# Swapping residues in a nanobody against a terminase-related DNA-binding protein

The target is the terminase gpP N-terminus-related DNA-binding protein of Corynebacterium belfantii, possibly just one domain of it.

Target sequence: MTRYPFEVKLRAVELFNAGWRPADIAVECELRSKMSVYSWAQRHREEGKWGLMSKRERKEHTRMPTRAAFEKSLTDDPAELKKQIAQLLVDKAVLEKELELVKKRRQRHPGSAQQ

Starting nanobody, numbered sequentially along the chain: QVQLQESGGGLEQPGGSLRLSCATSGVTFSIDFIGWYRQAPGKQRELVATFSSSGRTNYADFVEGRFTISRDNAKNTVYLQMNGLRPEDTAVYYCHAYLYSRVLREGYHYWGQGTQVTVSS

Folding the sequences together gives this model.
Amino acid sequence: MTRYPFEVKLRAVELFNAGWRPADIAVECELRSKMSVYSWAQRHREEGKWGLMSKRERKEHTRMPTRAAFEKSLTDDPAELKKQIAQLLVDKAVLEKELELVKKRRQRHPGSAQQ
Amino acid sequence: QVQLQESGGGLEQPGGSLRLSCATSGVTFSIDFIGWYRQAPGKQRELVATFSSSGRTNYADFVEGRFTISRDNAKNTVYLQMNGLRPEDTAVYYCHAYLYSRVLREGYHYWGQGTQVTVSS
Repeated sequence: MTRYPFEVKLRAVELFNAGWRPADIAVECELRSKMSVYSWAQRHREEGKWGLMSKRERKEHTRMPTRAAFEKSLTDDPAELKKQIAQLLVDKAVLEKELELVKKRRQRHPGSAQQ
Repeated sequence: QVQLQESGGGLEQPGGSLRLSCATSGVTFSIDFIGWYRQAPGKQRELVATFSSSGRTNYADFVEGRFTISRDNAKNTVYLQMNGLRPEDTAVYYCHAYLYSRVLREGYHYWGQGTQVTVSS
């Protein structure tokens, strides 16, 4: 019905899970209807973030961008660039932690490392 | 990473006041929303107040105008001013922050360890 991008839907769901009332989420996320929040929360519970993505968004999520497309996506706003760098640093830390957990599982269960 | 450390809890009498602090560190300027939750023994954790990157605040109905969330960006600290305290406000208060990564298309949640607020009955 209403076409919202994935990040708006996810933000709405995260606010809902954090305890915000759907009416307040609709105001904060500029949604036409609070009823969408209930639907998205259910889909997210059942399918994770993939249930909130369109077919196009799922396809783009798994695709490596061309250099030209990546460069076009960069912002010229220094404040927004700082935010993007900060988000990348968080992502790096999370991935490093996940990698260490995978290594520990393989060390404790050597057979699991075969595949 | 974002780290959150709460302080300012304690024992107070009904009608009294406390100011909770949440010191944030790490990549703090990327936080989308940050707020306070509370959990009383045997109850589920519940929202108290939120401050979003849009500048909007959100309060639970039970706050009834008694609490005010505020933010000092220079100190990387979020405050909850609690006035008109009641025995039912007794709980552990947690700081919570959320941010979204556009690169990974993932949301991240950060919680402090909590600070105890006790209001005598």

All structures and binding outcomes here are computed predictions, not measurements.

## V27Y, N58D, Y100L, R105S

Problem: How does the starting design respond to swaps across all three binding loops (CDRs)?

Solution: The mutant ranks far worse, with no reliable pose. Originally, binder Tyr100 rests on target Phe6, Glu7 and Leu10, and binder Arg105 on target Phe6, Met53 and His61. Shorter side chains probably cover these less well, while N58D may put a negative charge against target Asp24.

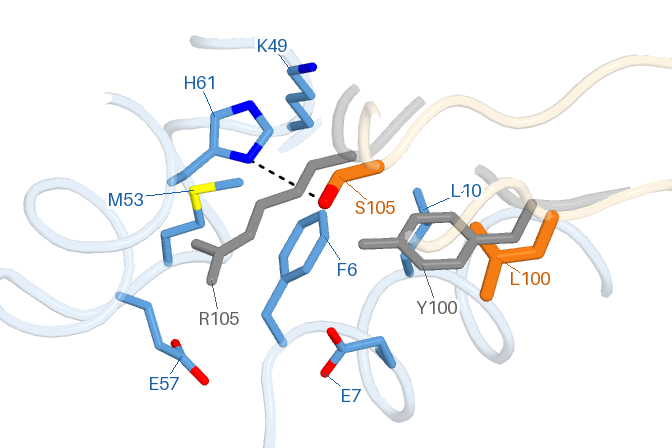
R105S and Y100L near target Phe6, Leu10 and His61, with old side chains gray, new ones orange and target residues blue. Dashes in these pictures mark polar contacts in a single prediction; some don't hold up in repeat predictions, and the text doesn't count them.

## F29M, F33W, Y98L, L104T

Problem: What follows from exchanging three aromatics and a leucine in CDR1 and CDR3?

Solution: Predicted binding is greatly reduced, and the pose is uncertain. Tryptophan may crowd binder Phe33's place against target Glu14 and Leu15, and threonine offers target Leu95 less nonpolar surface than binder Leu104 does.

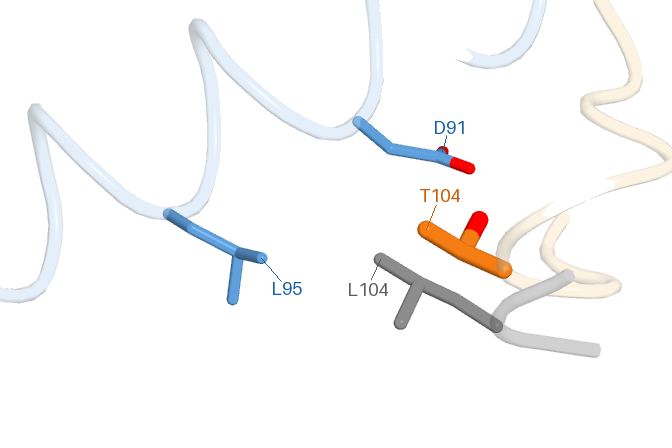
L104T, laid onto the parent pose, near target Asp91 and Leu95.

## T50I, S101M, L104W

Problem: What do larger hydrophobic side chains do in CDR2 and CDR3?

Solution: Predicted binding is essentially unchanged. Binder Ile50 still touches target Trp20, without threonine's hydrogen bond. The pose shifts, and binder residue 104 trades target Leu95 for Thr66, Arg67 and Phe70, so gains may offset losses. The swaps are not kept.

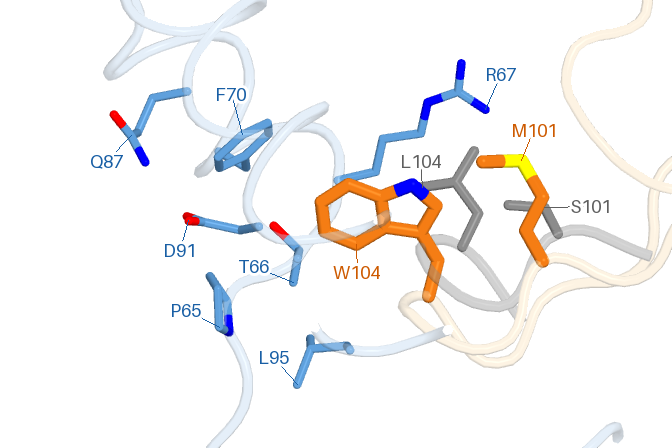
L104W and S101M with target Thr66, Arg67, Phe70, Asp91 and Leu95.

## S54N, S101H, R102N, H109R

Problem: Does trading polar residues in CDR2 and CDR3 matter?

Solution: The mutant ranks about level, and the parent sequence stays. Binder Arg109 makes a salt bridge with target Glu14 in place of histidine's hydrogen bond, but in the shifted pose binder Tyr100 leaves target Phe6.

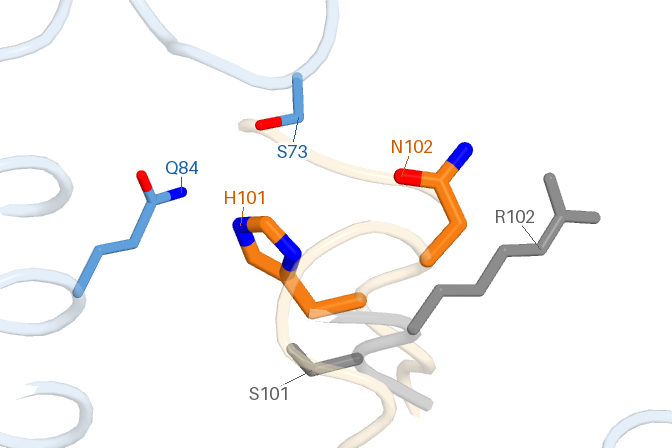
S101H and R102N near target Ser73 and Gln84, with the parent laid onto the new pose.

## Y98Q, Y100S, L104P

Problem: How does CDR3 fare with two tyrosines replaced and a proline added?

Solution: It ranks much worse, and no dependable complex emerges. The binder gives up the rings of Tyr98, against target Glu14, and Tyr100, against target Phe6, Glu7 and Leu10. Proline may also distort the backbone where it bonds to target Lys49.

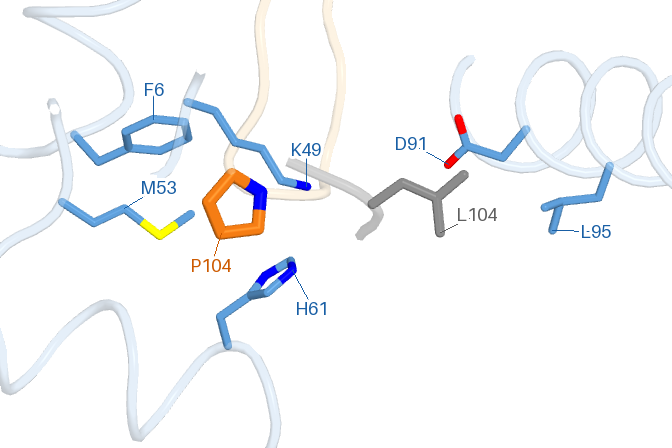
L104P, laid onto the parent pose, near target Lys49 and Leu95.

## T28I, S30N, Y100F, S101A

Problem: What if CDR3 sheds two hydroxyl groups alongside two CDR1 swaps?

Solution: Predicted binding is about unchanged, and nothing is carried forward. Binder Phe100 covers target Phe6, Glu7 and Leu10 as tyrosine does, suggesting that the ring matters more than its hydroxyl. Binder Asn30 settles against target Gln87, while S101A removes a hydrogen bond to target Asp91.

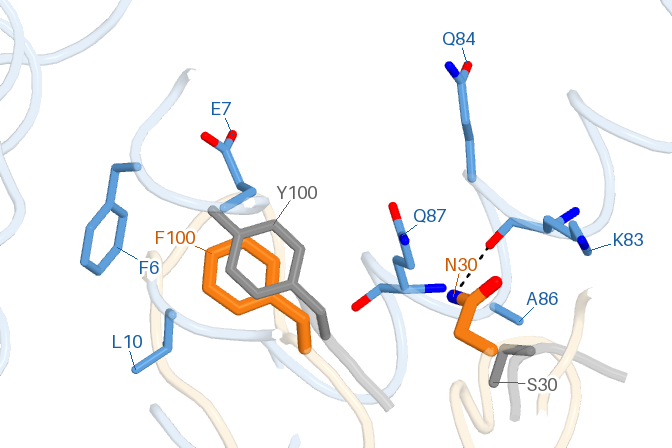
Y100F and S30N with target Phe6, Glu7, Leu10 and Gln87.

## F29R, T50D, R105S

Problem: What comes of altering a charge in each loop?

Solution: Predicted binding is sharply reduced, leaving no trustworthy pose. Binder Thr50 sits against target Trp20, where an aspartate would probably be costly to bury. Serine also lacks binder Arg105's reach toward target Phe6 and His61.

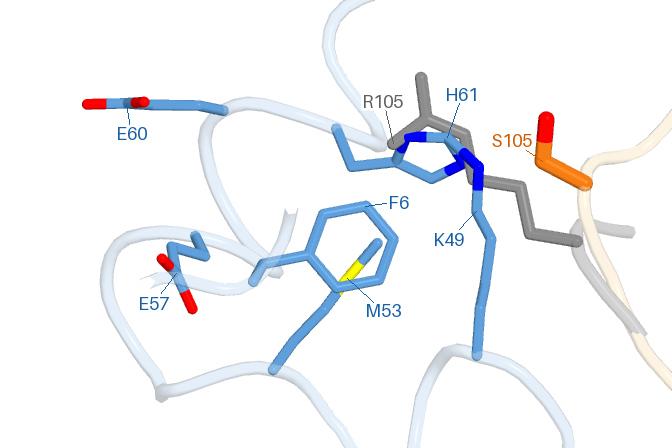
R105S with target Phe6, Lys49, Met53 and His61.

## F29G, S52A, S53D, V103I

Problem: How do a CDR1 glycine, two replaced CDR2 serines and a CDR3 isoleucine combine?

Solution: The mutant ranks better and becomes the parent sequence. Binder residue 29 loses its contact with target Ala86, and none of the new residues engages the target firmly. Binder Phe33 gains contact with target Ala18, but the contacts do not clearly explain the improvement.

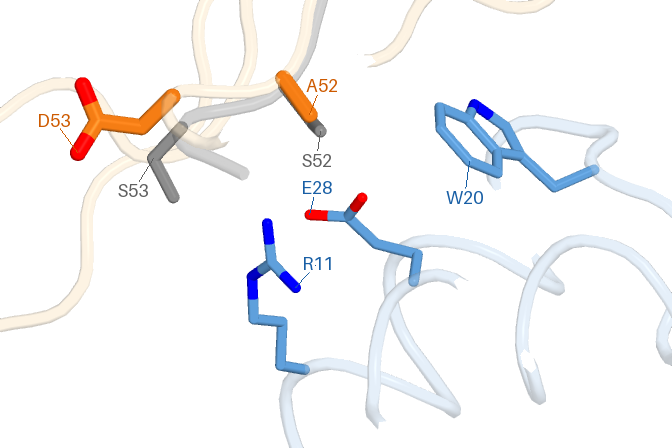
S52A and S53D near target Arg11, Trp20 and Glu28, with the previous parent laid onto the new pose.

## R56G, N58D, Y100S, Y110F

Problem: What happens when CDR2 turns more negative and two CDR3 tyrosines change?

Solution: This mutant ranks far worse and cannot be placed reliably. Binder Arg56's salt bridge to target Glu28 is removed, as is binder Tyr100's ring. Binder Asp58 may also repel target Asp24, the asparagine's hydrogen-bond partner.

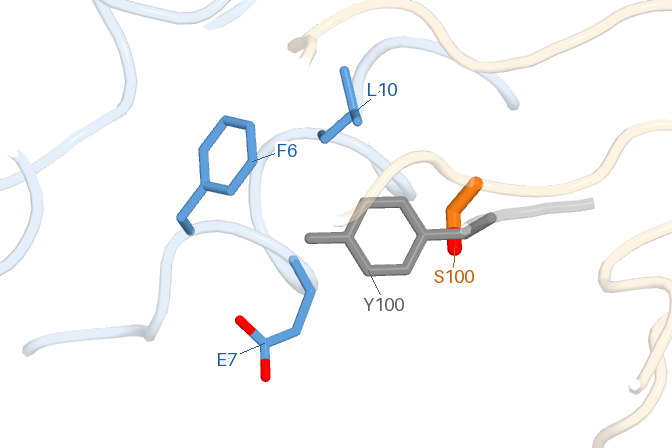
Y100S, laid onto the parent pose, near target Phe6, Glu7 and Leu10.

## F33I, T50I, Y98D, R105G

Problem: How do isoleucines in CDR1 and CDR2 pair with aspartate and glycine in CDR3?

Solution: Predicted binding is heavily reduced, with the pose unresolved. Binder Asp98 would bring like charge toward target Glu14, where tyrosine lies in the parent sequence. Glycine cannot make the salt bridge that binder Arg105 now forms with target Glu60.

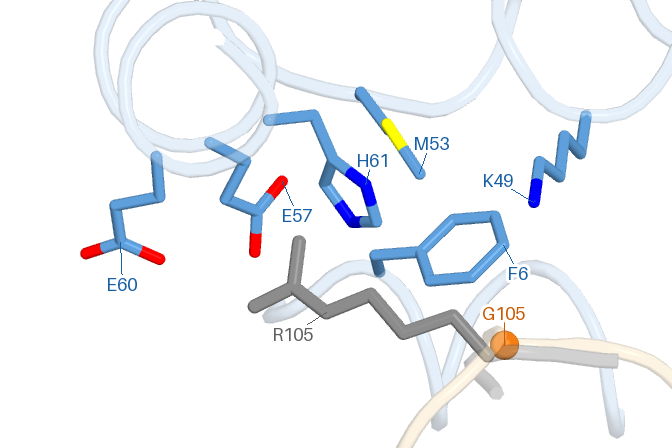
R105G, laid onto the parent pose, near target Lys49, Glu60 and His61.

## F33M, S54G, Y100L, L104Y

Problem: What if the loops lose two rings, gain another and acquire a glycine?

Solution: The result ranks worse. Binder Met33 keeps phenylalanine's partners, but binder Leu100 misses target Phe6, and binder Tyr104 leaves target Leu95. The pose shifts, and binder Asp32 loses its salt bridge to target Arg11.

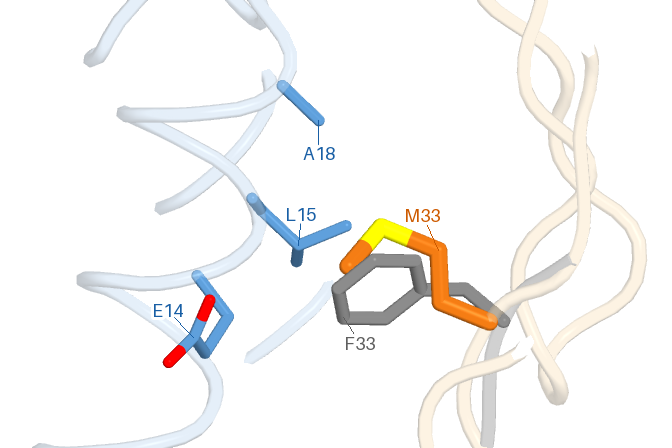
F33M near target Glu14, Leu15 and Ala18, with the parent laid onto the new pose.

## T28I, R56K, L99P, R102Y

Problem: What is the effect of replacing two arginines while adding a CDR1 isoleucine and a CDR3 proline?

Solution: Predicted binding is greatly reduced, and no convincing pose appears. Tyrosine cannot reproduce binder Arg102's salt bridge to target Glu7. Binder Leu99 has no stable contact in the parent sequence, so any harm from proline may come through loop shape.

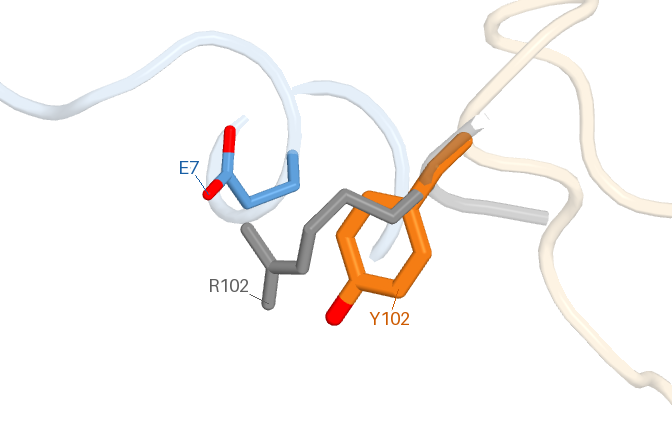
R102Y, laid onto the parent pose, near target Glu7.

## F33T, Y98W, Y108L

Problem: How does enlarging one CDR3 ring combine with removing two other rings?

Solution: The combination ranks far worse. Binder Trp98 spreads beyond target Glu14 to Leu10 and Arg11, but binder Thr33 only grazes the target, and the shifted pose breaks binder Asp32's salt bridge. More contact at one position need not help the whole interface.

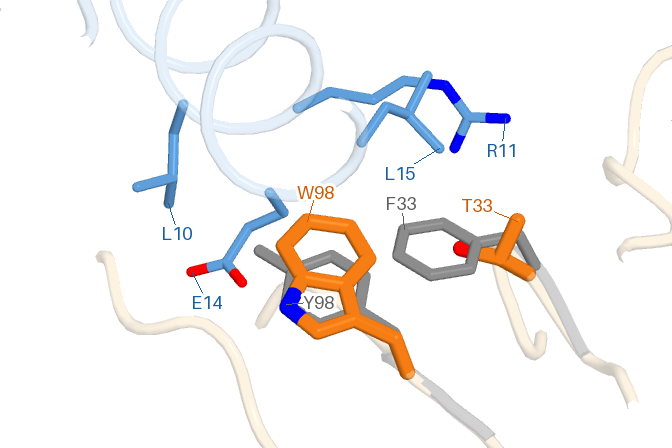
Y98W and F33T near target Leu10, Arg11, Glu14 and Leu15, with the parent laid onto the new pose.

## T50S, Y98D, S101T

Problem: What do two serine-threonine exchanges and a CDR3 aspartate produce?

Solution: Predicted binding is much reduced, without a credible pose. Two swaps are chemically mild, so suspicion falls on replacing binder Tyr98 with an acid beside target Glu14, though no mutant isolates this.

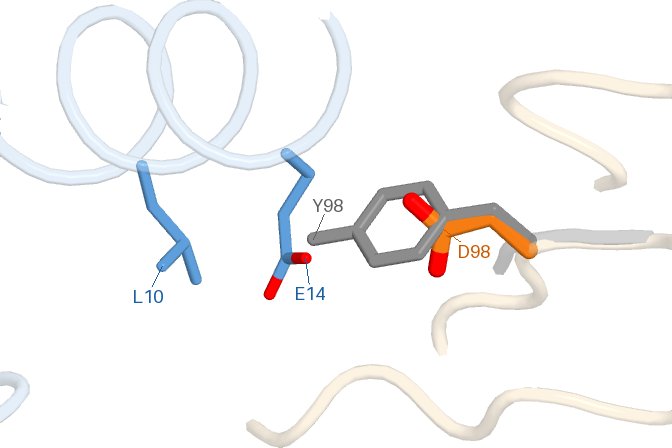
Y98D, laid onto the parent pose, near target Leu10 and Glu14.

## F33Y, S54L, Y98F, R102G

Problem: What if a hydroxyl moves between two rings, alongside a CDR2 leucine and a CDR3 glycine?

Solution: The mutant ranks far worse, and its placement is uncertain. The new side chains cannot supply binder Ser54's hydrogen bond to target Glu28 or binder Arg102's salt bridge to target Glu7. The ring swaps may contribute too.

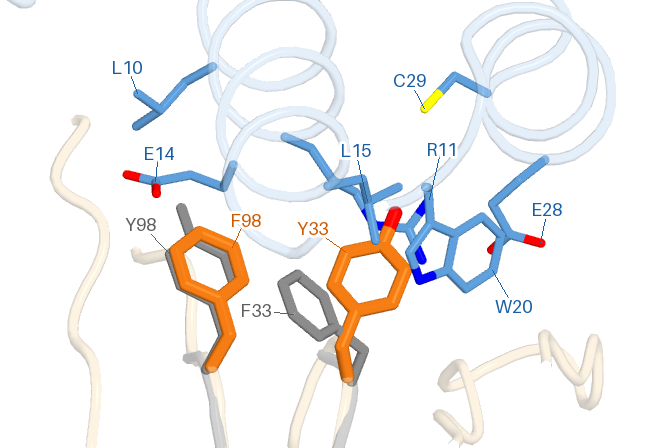
F33Y and Y98F, laid onto the parent pose, near target Glu14, Leu15 and Trp20.

## S54I, Y98N, R105Y

Problem: How does a CDR2 isoleucine fare with asparagine and tyrosine in CDR3?

Solution: Predicted binding is strongly reduced. Binder Ile54 and Asn98 merely brush target Glu28 and Glu14, respectively. Binder Tyr105 lies against target Phe6 and His61 but lacks arginine's charge for target Glu60.

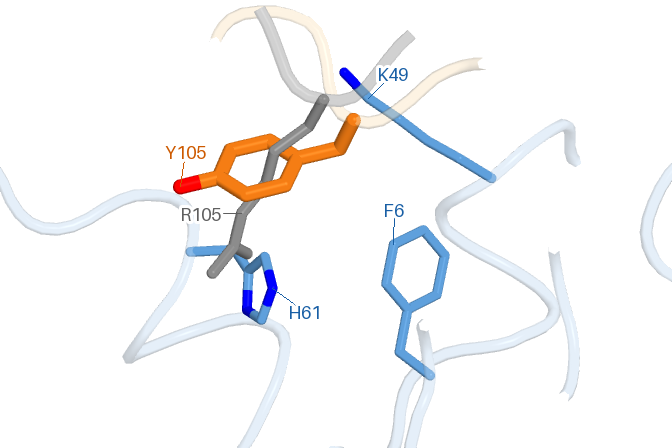
R105Y near target Phe6, Lys49 and His61, with the parent laid onto the new pose.

## S30A, D32T, L99P, S101T

Problem: What results when CDR1 loses an acid, CDR3 gains a proline and each replaces a serine?

Solution: It ranks far worse, with no settled pose. Of the replaced binder residues, only Asp32 has a steady partner, target Arg11. Losing that salt bridge could matter, as could proline's constraint on the backbone.

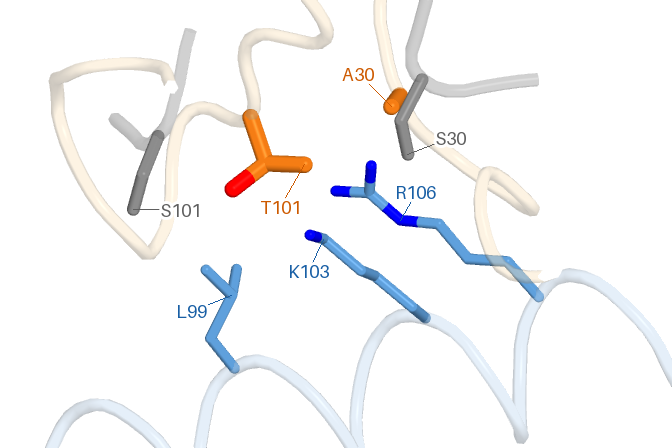
S101T and S30A, laid onto the parent pose, with target Leu99, Lys103 and Arg106.

## D32G, N58L, L104F

Problem: What do glycine in CDR1, leucine in CDR2 and phenylalanine in CDR3 bring?

Solution: Predicted binding is reduced. Binder Gly32 gives up both packing and charge pairing with target Arg11. Binder Leu58 keeps target Trp20 but loses the hydrogen bond to target Asp24, and binder Phe104 leaves target Leu95.

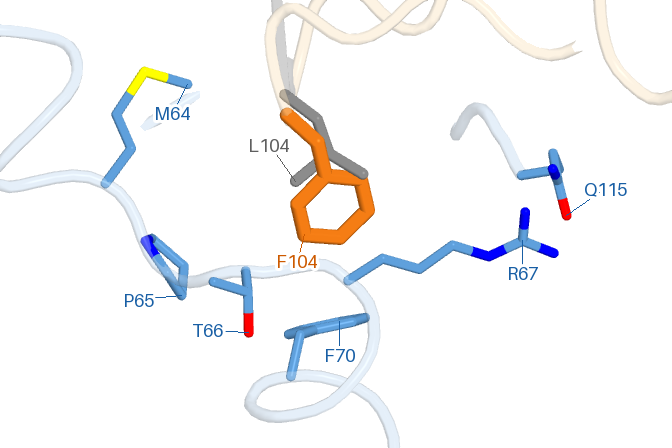
L104F near target Thr66, Arg67 and Phe70, with the parent laid onto the new pose.

## D32W, S54H, Y98L

Problem: What if CDR1 and CDR2 each gain a ring while CDR3 loses one?

Solution: Predicted binding is improved, and these swaps are kept. Binder Trp32 replaces aspartate's salt bridge with packing against target Leu10 and Arg11, plausibly because a broad ring suits both leucine and arginine's flat, charged tip. Binder His54 hydrogen-bonds to target Arg11 as well as Glu28, and binder Leu98 still touches target Glu14.

The pose shifts, moving binder Phe33 from target Glu14 and Ala18 to Arg11, Trp20 and Glu28. Y98L also appears in an earlier mutant that ranks far worse, so credit belongs to the combination.

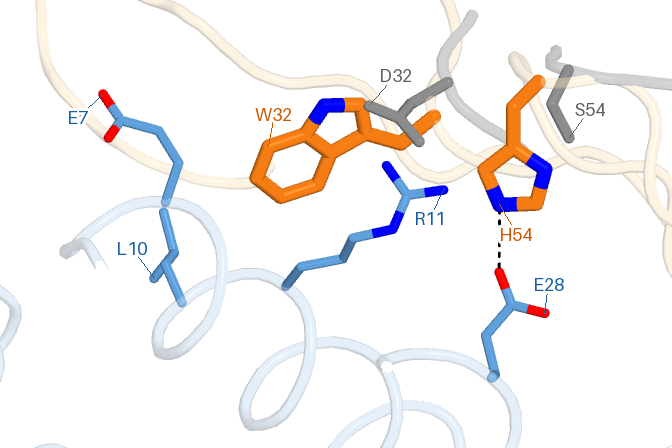
D32W and S54H near target Leu10, Arg11 and Glu28, with the previous parent laid onto the new pose.

## The design carrying F29G, D32W, S52A, S53D, S54H, Y98L and V103I

The best design overall ranks far better than the start and has a confidently predicted interface.

Final sequence: QVQLQESGGGLEQPGGSLRLSCATSGVTGSIWFIGWYRQAPGKQRELVATFADHGRTNYADFVEGRFTISRDNAKNTVYLQMNGLRPEDTAVYYCHALLYSRILREGYHYWGQGTQVTVSS

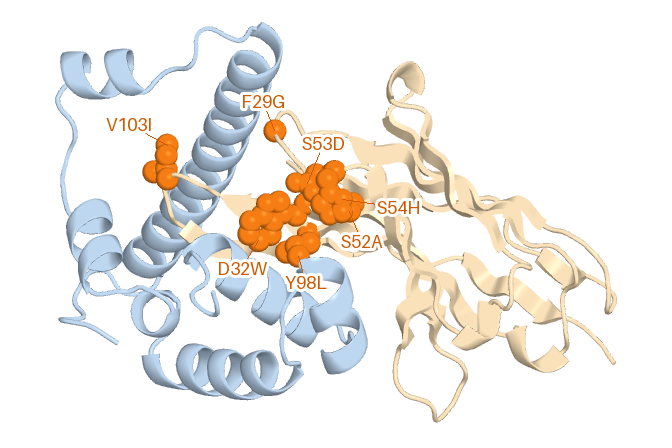
The whole final complex, with the target pale blue, the binder pale orange and side chains that differ from the start as orange spheres.

## What this target wants from a binder

Because the swaps come in groups, single-position preferences are inferences. In CDR1 and CDR2, the predictions favor binder rings at 32 and 33 around target Arg11, with binder Asp53 pairing with its charge and binder His54 linking it to target Glu28. Binder Arg56 supplies a positive charge for target Glu28 and Glu30. Binder Thr50 and Asn58, helped by framework Tyr37 and Leu47, give target Trp20 uncharged neighbors.

In the binder's CDR3, they favor an aromatic at 100 for target Glu7 and Leu10, leucine at 104 for target Val94 and Leu95, and a long arginine at 105 for target Phe6, Met53 and His61. Binder position 98 takes tyrosine or, alongside Trp32 and His54, leucine.

The predictions argue against acids at binder positions 50, 58 and 98, prolines at 99 and 104, and nonaromatic residues at 100. Every mutant that replaces binder Phe33 or Arg105 ranks worse, so they favor keeping both.